Side-chain swaps in a nanobody directed at an Alteromonadales phosphatase

The target was a phosphatase from Alteromonadales, possibly a single domain of it: MVKYLLHLFALTGLYLASVNLVTADETESYSRLSGLENFQVNNESMMSSGQPNQQQFEALQAIGVTKVIDLIPSDRSEESALMAKLGLTYHNIPVVWENPRVEDFEHYVTLMQLSDGNDGITLTHCKLNWRGAAFTYLYRVTQLNESEAIAKKDLLAIWQPDEIWQKFIDDVKAKY

The starting binder was a 112-residue nanobody: EVQLVESGGGLVQAGGSLRLSCVASGINVELRLLAWYRQPPGNERDWVATIVAPYTREADSVKGRFTVSRDNAKNTLYLQMNSLEPEDTATYYCWDRANKIWGQGTLVTVSS

Modelled complex:
Amino acid sequence: MVKYLLHLFALTGLYLASVNLVTADETESYSRLSGLENFQVNNESMMSSGQPNQQQFEALQAIGVTKVIDLIPSDRSEESALMAKLGLTYHNIPVVWENPRVEDFEHYVTLMQLSDGNDGITLTHCKLNWRGAAFTYLYRVTQLNESEAIAKKDLLAIWQPDEIWQKFIDDVKAKY
Amino acid sequence: EVQLVESGGGLVQAGGSLRLSCVASGINVELRLLAWYRQPPGNERDWVATIVAPYTREADSVKGRFTVSRDNAKNTLYLQMNSLEPEDTATYYCWDRANKIWGQGTLVTVSS
């Protein structure tokens, strides 16, 4: 009886300690992801968001993100270095807010369709997911033949494109 | 080791409802990206729905009819299927993307 009781206490103690540690880590990771600006799960292989911090990139990696397409212009060397450290595939398309170009979307299509030997999830991000919402919407409609109504609902949940961005959207759709 | 076990499949008439369950072990469903896929007879597996709490996403073909959810206390993922059609006939699989682990599947047959 005492032998089994001591063995049970040891196993219970190890079990409780292991469960608590794992639960605490996973809960923190979940909380960091839920604070991600304008985060969307677009479909089975696409996600979009505002700019993640390092903890949020780690949480995204843990749920299956393997490729990051960053639409922010300017110097992205800090994010590029972080992606290399984490082992995430990283590309930057500097999409100028006041002048989005059809060529930026053509580049996006190329990167989205690039065979890298990996069936992971691609995250598209910018600062607030305004550029990202437009690019993921366009990709889903023009390249994946997803329903216009459903893809547009995701875009409009983030923002209503202004005159410049609506013209960009129209120009992309005219090409495809 | 990660293990996913689906249940709740069966025969149902068109317009009917079923709730599928996926009991997980070796992972915490609250903190993982989990998905439902289905394989119609003689076809490839098709994506049905994803949950990465608190976010969910359903495929266009089932949107408005199917709802993915979870019960963290039971470490279980659910698929509520309403307004079933014969085209929904398939083996339904639970998928843990990070570990690339499938369940064994549960068969749903929708009769006309």
């Amino acid at each position: 009886m005492v032998k089994y009781l001591l063995h049970l206490f040891a196993l219970t103690g190890l079990y409780l300690a292991s469960v608590n540690l794992v639960t605490a880590d996973e809960t923190e990771s979940y909380s960091r992801l839920s604070g991600l600006e304008n985060f969307q799960v677009n479909n089975e292989s696409m996600m979009s968001s505002g700019q993640p911090n390092q903890q949020q990139f780690e949480a995204l990696q843990a749920i299956g993100v393997t490729k990051v397409i960053d639409l922010i212009p300017s110097d992205r060397s800090e994010e590029s270095a972080l992606m290399a450290k984490l082992g995430l595939t990283y590309h930057n398309i500097p999409v100028v807010w006041e002048n989005p170009r059809v060529e930026d979307f053509e580049h996006y299509v190329t990167l989205m369709q690039l065979s890298d030997g990996n069936d992971g999830i691609t995250l598209t991000h910018c600062k607030l997911n305004w550029r990202g919402a437009a690019f993921t919407y366009l990709y889903r409609v023009t390249q994946l033949n997803e329903s216009e109504a459903i893809a547009k609902k995701d875009l409009l949940a983030i923002w209503q494109p202004d005159e410049i961005w609506q013209k960009f959207i129209d120009d992309v759709k005219a090409k495809y | 080791e990660v293990q996913l076990v689906e249940s709740g499949g069966g025969l149902v008439q068109a317009g009917g409802s079923l709730r599928l369950s996926c009991v997980a072990s070796g992972i915490n469903v609250e903190l993982r990206l989990l998905a439902w896929y289905r394989q119609p007879p003689g076809n490839e597996r098709d994506w049905v729905a994803t949950i990465v709490a608190p976010y969910t996403r359903e495929a266009d073909s089932v949107k408005g009819r199917f709802t993915v959810s979870r019960d963290n206390a039971k470490n279980t993922l659910y698929l509520q299927m309403n307004s079933l059609e014969p085209e929904d006939t398939a083996t339904y699989y639970c998928w843990d993307r990070a570990n690339k682990i499938w369940g064994q599947g549960t068969l749903v047959t929708v009769s006309s």

Both chains are numbered sequentially, without antibody numbering. The site combined helical target residues (Tyr30, Ile63, Ile150, Asp154) with a strand bearing Val41 and loops bearing Phe39, Glu44 and Asp119. All three nanobody CDRs touched it, as did part of the framework. Every structure and effect described here was computed, with each effect judged from a modelled interface and none measured. Each trial altered the incumbent, the best nanobody so far.

The first trial, A53K in CDR2, was predicted to be deleterious. Binder Ala53 had made no consistent target contact, and with lysine the complex could not be modelled reliably. A long, charged side chain may have been hard to accommodate beside the target's Tyr30 helix.

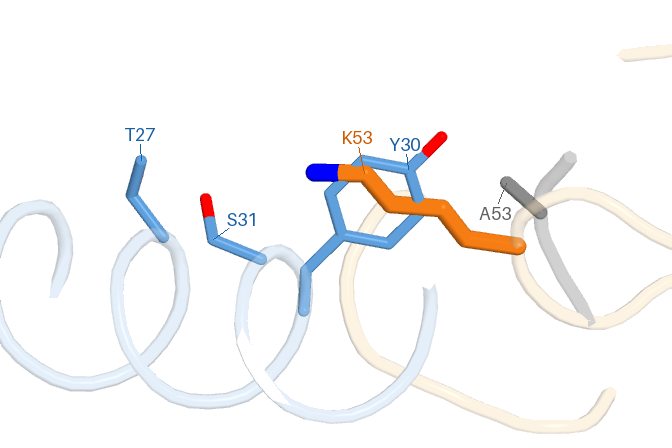
A53K, overlaid on the earlier pose, near target Thr27, Tyr30 and Ser31, with the old side chain gray, the new one orange and target residues blue. The close-ups each come from a single predicted structure, whose polar contacts are dashed; the text goes by what most predictions agree on, which may be fewer bonds.

V52F also gave a poorer predicted binder. Val52 in CDR2 had rested against target Ile63, whereas the phenylalanine variant found no dependable pose. Both residues are hydrophobic, so the ring's bulk was the likelier problem.

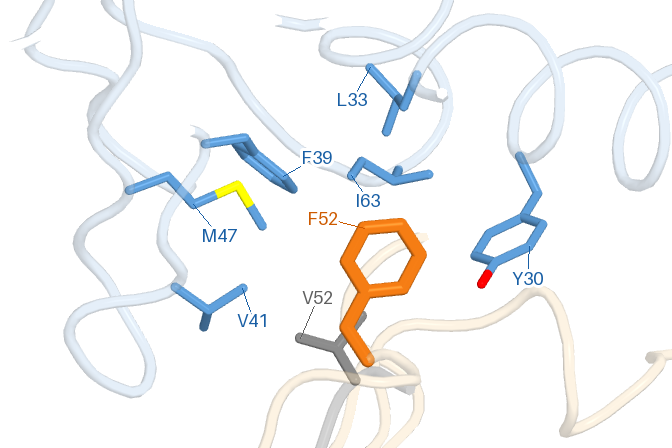
V52F among target Tyr30, Leu33, Phe39, Val41, Met47 and Ile63.

With R57L, the nanobody was expected to be a weaker binder. Arg57 in CDR2 had packed on target Val41 and formed a salt bridge with Asp154, while lying near the like-charged Arg140. Leucine left the pose uncertain, so lost charge could not be distinguished from poor shape as the cause.

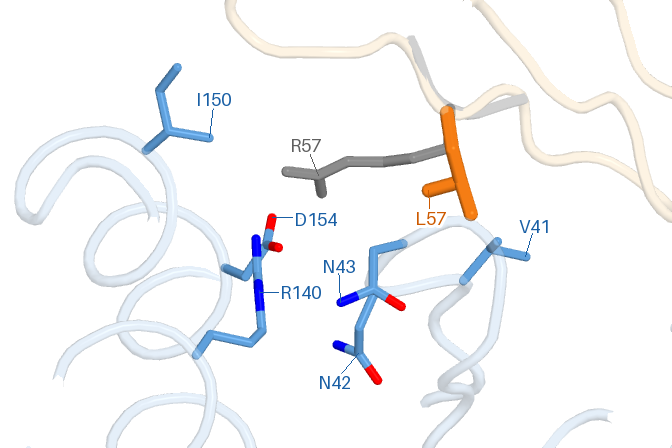
R57L, overlaid on the earlier pose, near target Val41, Arg140 and Asp154.

R97Q, in CDR3, was predicted to be deleterious. Binder Arg97 had hydrogen-bonded to the backbone of target Glu44 and Asp119 and lain against Ile121. No reliable complex emerged with glutamine, which can donate hydrogen bonds but presumably lacked the reach and charge for these acidic loops.

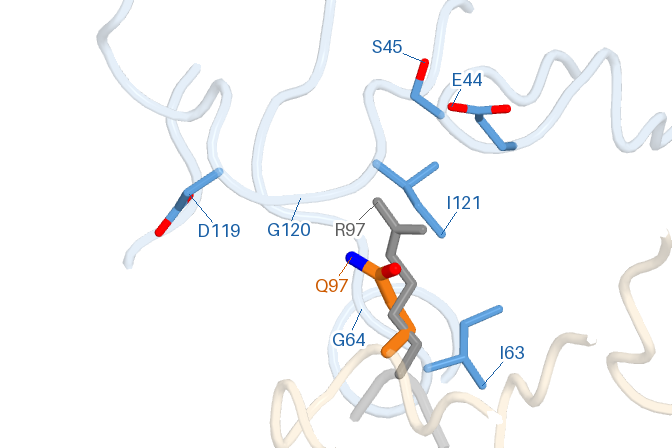
R97Q near target Glu44, Asp119 and Ile121.

P54E produced a better predicted binder and became the incumbent. Pro54 in CDR2 had only grazed target Ser34, whereas glutamate formed a hydrogen bond with target Tyr30. That polar link plausibly explained the gain, although removing proline may also have relaxed the loop.

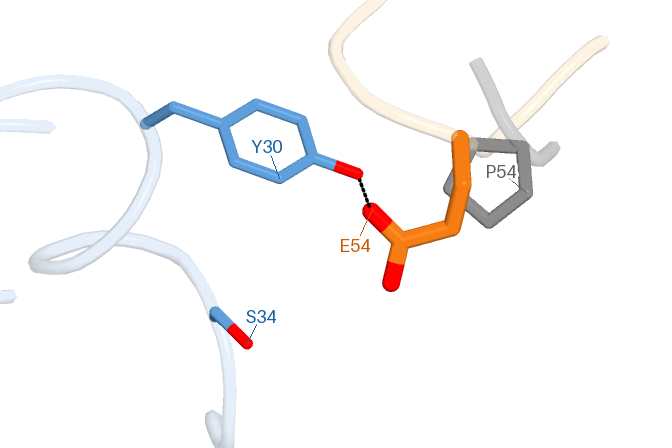
P54E beside target Tyr30 and Ser34.

The T50E variant was expected to be a much weaker binder. Thr50 in CDR2 had no persistent target contact, yet its replacement left no credible pose. A larger, acidic side chain may have been unwelcome near target Val41 and Glu44.

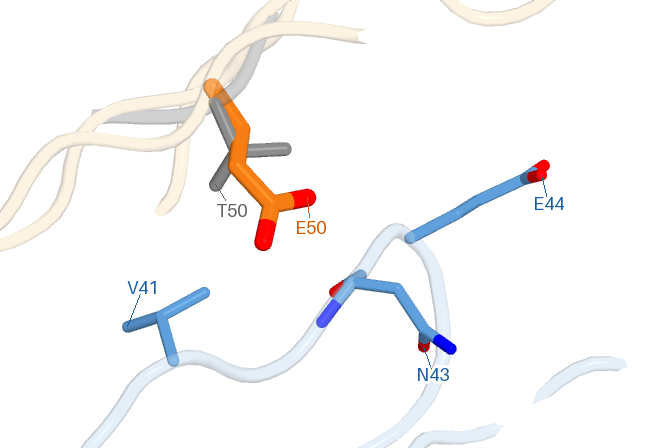
T50E, overlaid on the earlier pose, near target Val41, Asn43 and Glu44.

Together, I27F/L31G/R97Y were predicted to be strongly deleterious. In CDR1, Ile27 had made no regular contact, while Leu31 had packed on target Glu26 and Tyr30. The variant could not be placed with confidence. Losing binder Arg97 and its backbone hydrogen bonds was a reasonable suspect, given R97Q, but no swap was isolated.

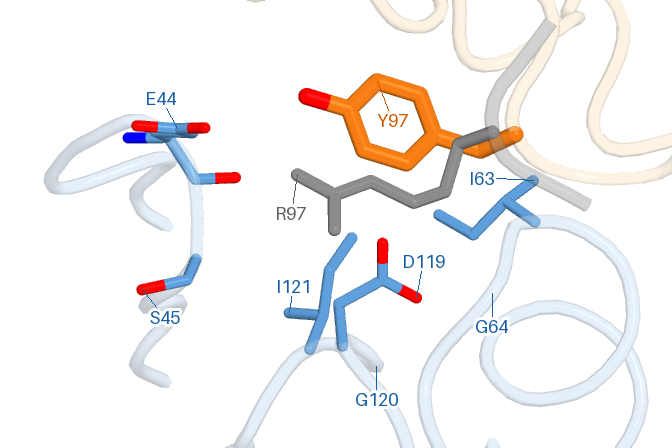
R97Y, overlaid on the earlier pose, near target Glu44, Asp119 and Ile121.

N28D/A53F yielded a poorer predicted binder. Position 28 in CDR1 made no lasting contact as either residue. Binder Ala53 had by now been brushing target Tyr30 and Leu33, and phenylalanine packed against both, as well as Ile63. The added packing did not explain the decline, though crowding at position 53 would agree with A53K.

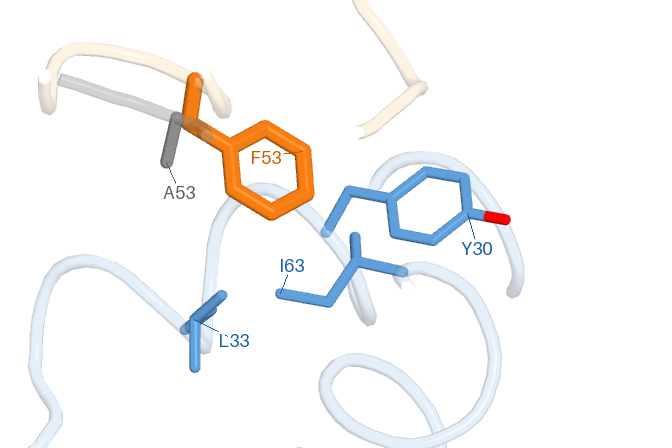
A53F against target Tyr30, Leu33 and Ile63.

E30G/R32H/A53L was expected to be a far weaker binder. In CDR1, Glu30 had made no stable contact and Arg32 had scarcely reached target Ala62. The variant had no trustworthy pose. Another enlargement of binder Ala53 was a possible cause, although the CDR1 swaps could have contributed.

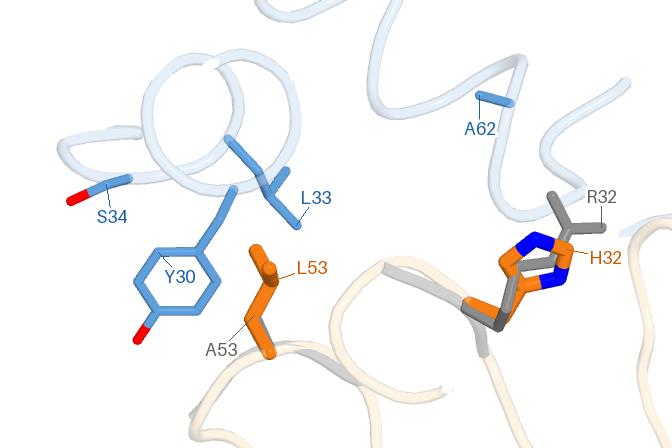
A53L and R32H, overlaid on the earlier pose, near target Tyr30, Leu33, Ser34 and Ala62.

L31G alone was predicted to be neutral and was not retained. Glycine gave up the leucine's packing on target Glu26 and Tyr30 and only skimmed Ile63, while binder Arg57 gained contact with target Asn42. The leucine thus seemed dispensable, and its removal was unlikely by itself to explain the result for I27F/L31G/R97Y.

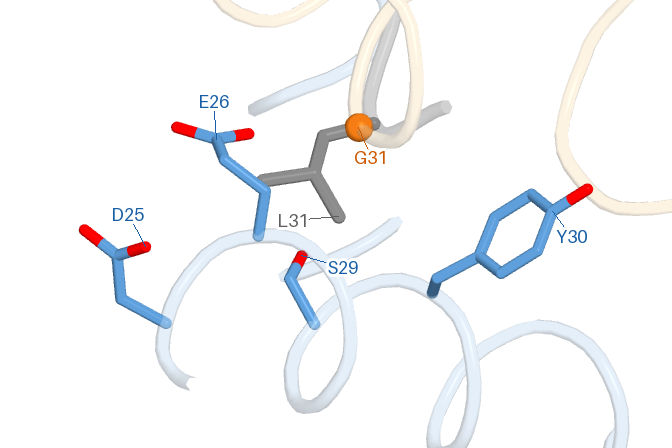
L31G near target Asp25, Glu26, Ser29 and Tyr30.

T56I/R97Y made a much poorer predicted binder, with no dependable pose. Thr56 in CDR2 had not consistently touched the target, whereas binder Arg97 had bonded to the backbone of target Glu44 and Asp119. T56I could not be excluded, but every variant lacking Arg97 had fared badly, suggesting that neither an amide nor a phenol could replace its guanidinium group.

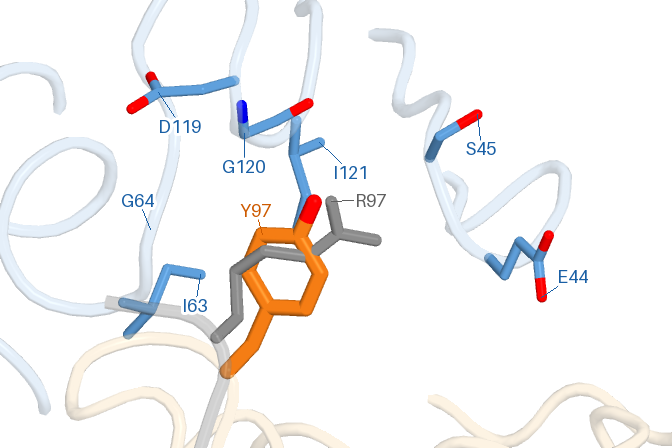
R97Y near target Glu44, Asp119 and Ile121.

Y55F was predicted to be beneficial and was carried forward. This CDR2 residue packed on target Phe39 both before and after the swap, so the contacts gave no direct explanation. Dropping the hydroxyl may have suited a nonpolar neighbourhood.

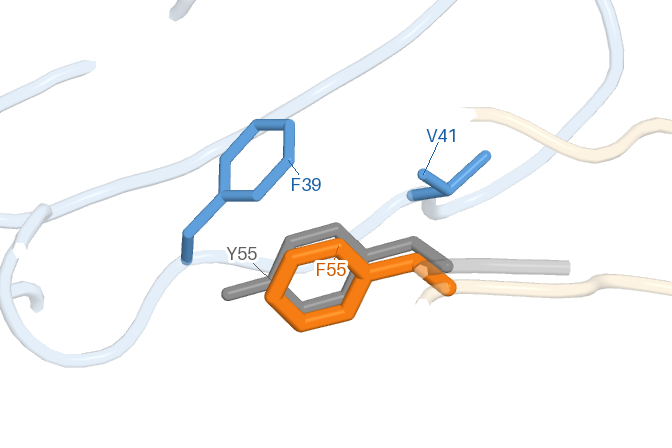
Y55F beside target Phe39 and Val41.

The predicted effect of L31F was neutral, and the incumbent stood. Binder Leu31 had packed on target Tyr30, and phenylalanine extended this to Glu26 and Thr27. With glycine also tolerated, the position appeared largely indifferent to size.

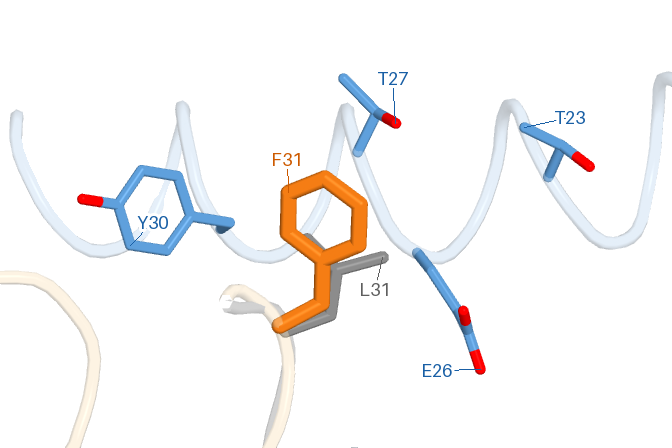
L31F near target Thr23, Glu26, Thr27 and Tyr30.

R32H/A53S/A98Q was expected to be a stronger binder and took over as incumbent. Binder His32 lost the arginine's faint contact with target Ala62, and binder Ser53 lightly touched target Leu33 and Ser34, which the incumbent's alanine had not. In CDR3, Gln98 kept the alanine's packing on target Ile63 and added Ala62. Meanwhile, binder Arg97 lost its hydrogen bond to target Glu44, and binder Lys100 its salt bridge with target Asp119. The wider reach of Gln98 may have helped, but the gain belonged to the swaps as a set.

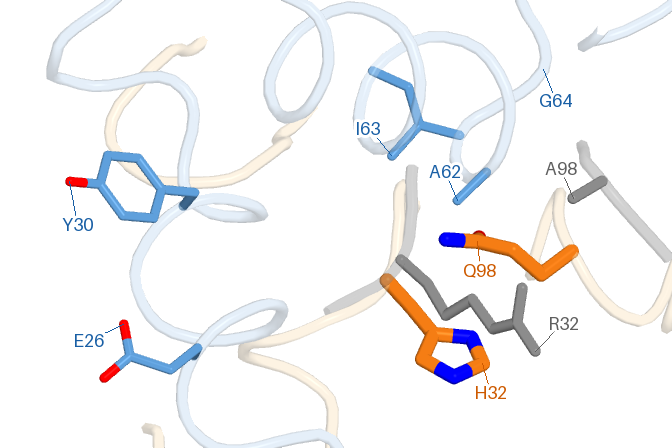
A98Q and R32H near target Tyr30, Ala62, Ile63 and Gly64.

S53F was predicted to be strongly deleterious. The ring replaced serine's light contacts with packing on target Tyr30, Leu33 and Ile63. However, binder Leu33 lost target Ile63, binder Phe55 lost target Ser34, and binder Arg57 lost a hydrogen bond to the backbone of target Asn42. Bulk at position 53 apparently displaced its neighbours, consistent with the earlier lysine, phenylalanine and leucine variants.

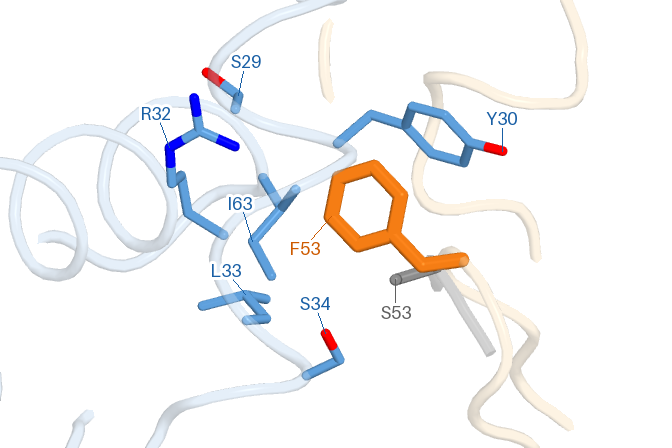
S53F against target Tyr30, Leu33, Ser34 and Ile63.

L31F/R57A gave a far better predicted binder and was adopted. Binder Leu31 had merely grazed target Ser31, whereas phenylalanine packed on target Thr27 and Tyr30. Binder Ala57 kept the contact with target Val41 but gave up the arginine's interactions with Asn42 and its salt bridge with Asp154, also ending the like-charge approach to Arg140. Binder Asp60 gained a hydrogen bond to target Ser147. The earlier neutrality of L31F pointed towards R57A, although that swap was never tested alone. Because leucine had also removed the charge and fared poorly, small size probably mattered, perhaps by letting the framework settle closer.

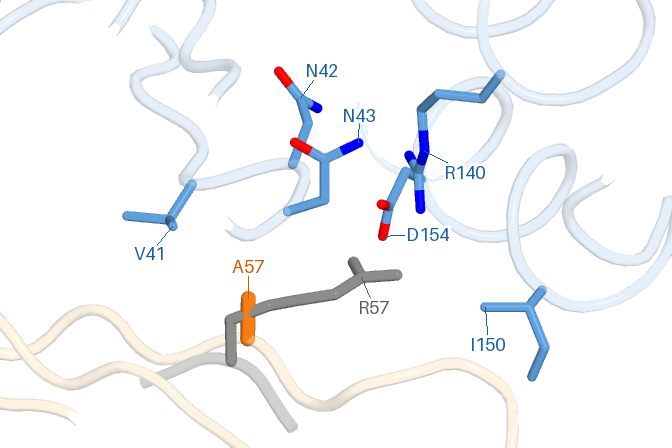
R57A near target Val41, Asn42, Arg140 and Asp154.

The best design overall carried L31F/R32H/A53S/P54E/Y55F/R57A/A98Q. It was expected to be a much stronger binder than the starting nanobody, and its interface was modelled with confidence.

Its sequence was: EVQLVESGGGLVQAGGSLRLSCVASGINVEFHLLAWYRQPPGNERDWVATIVSEFTAEADSVKGRFTVSRDNAKNTLYLQMNSLEPEDTATYYCWDRQNKIWGQGTLVTVSS

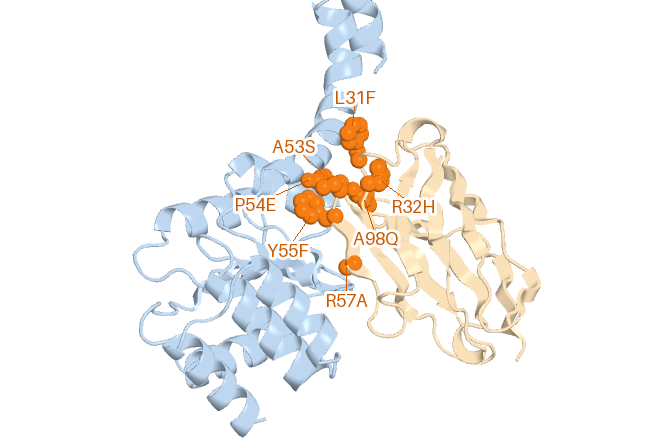
The final complex, with the target pale blue, the binder pale orange and side chains that differ from the start as orange spheres.

Overall, the predictions favored a snug, largely nonpolar centre with polar contacts around it. Binder Leu33, Val52 and Gln98 gathered on target Ile63, binder Phe55 covered target Leu33 and Phe39, and binder Thr50 and Ala57 met target Val41. Arg97 was the best-supported polar anchor, bonding to the backbone of target Asp119, with which binder Lys100 again formed a salt bridge. In the framework, Tyr37 and Trp47 engaged target Glu44, and Asp60 and Lys63 met the region of target Ser147 and Ile150, though these positions were never varied. Glutamate was preferred to proline at binder position 54, where it ended up against target Ser34, and position 31 tolerated very different sizes.

The predictions favored keeping binder positions 50, 52, 53 and 57 compact, with arginine at 97 and a nonpolar ring at 55. They argued against an acid at 50, an aromatic at 52, leucine at 57 and large side chains at 53, even when these added contacts, and the salt bridge to target Asp154 appeared expendable.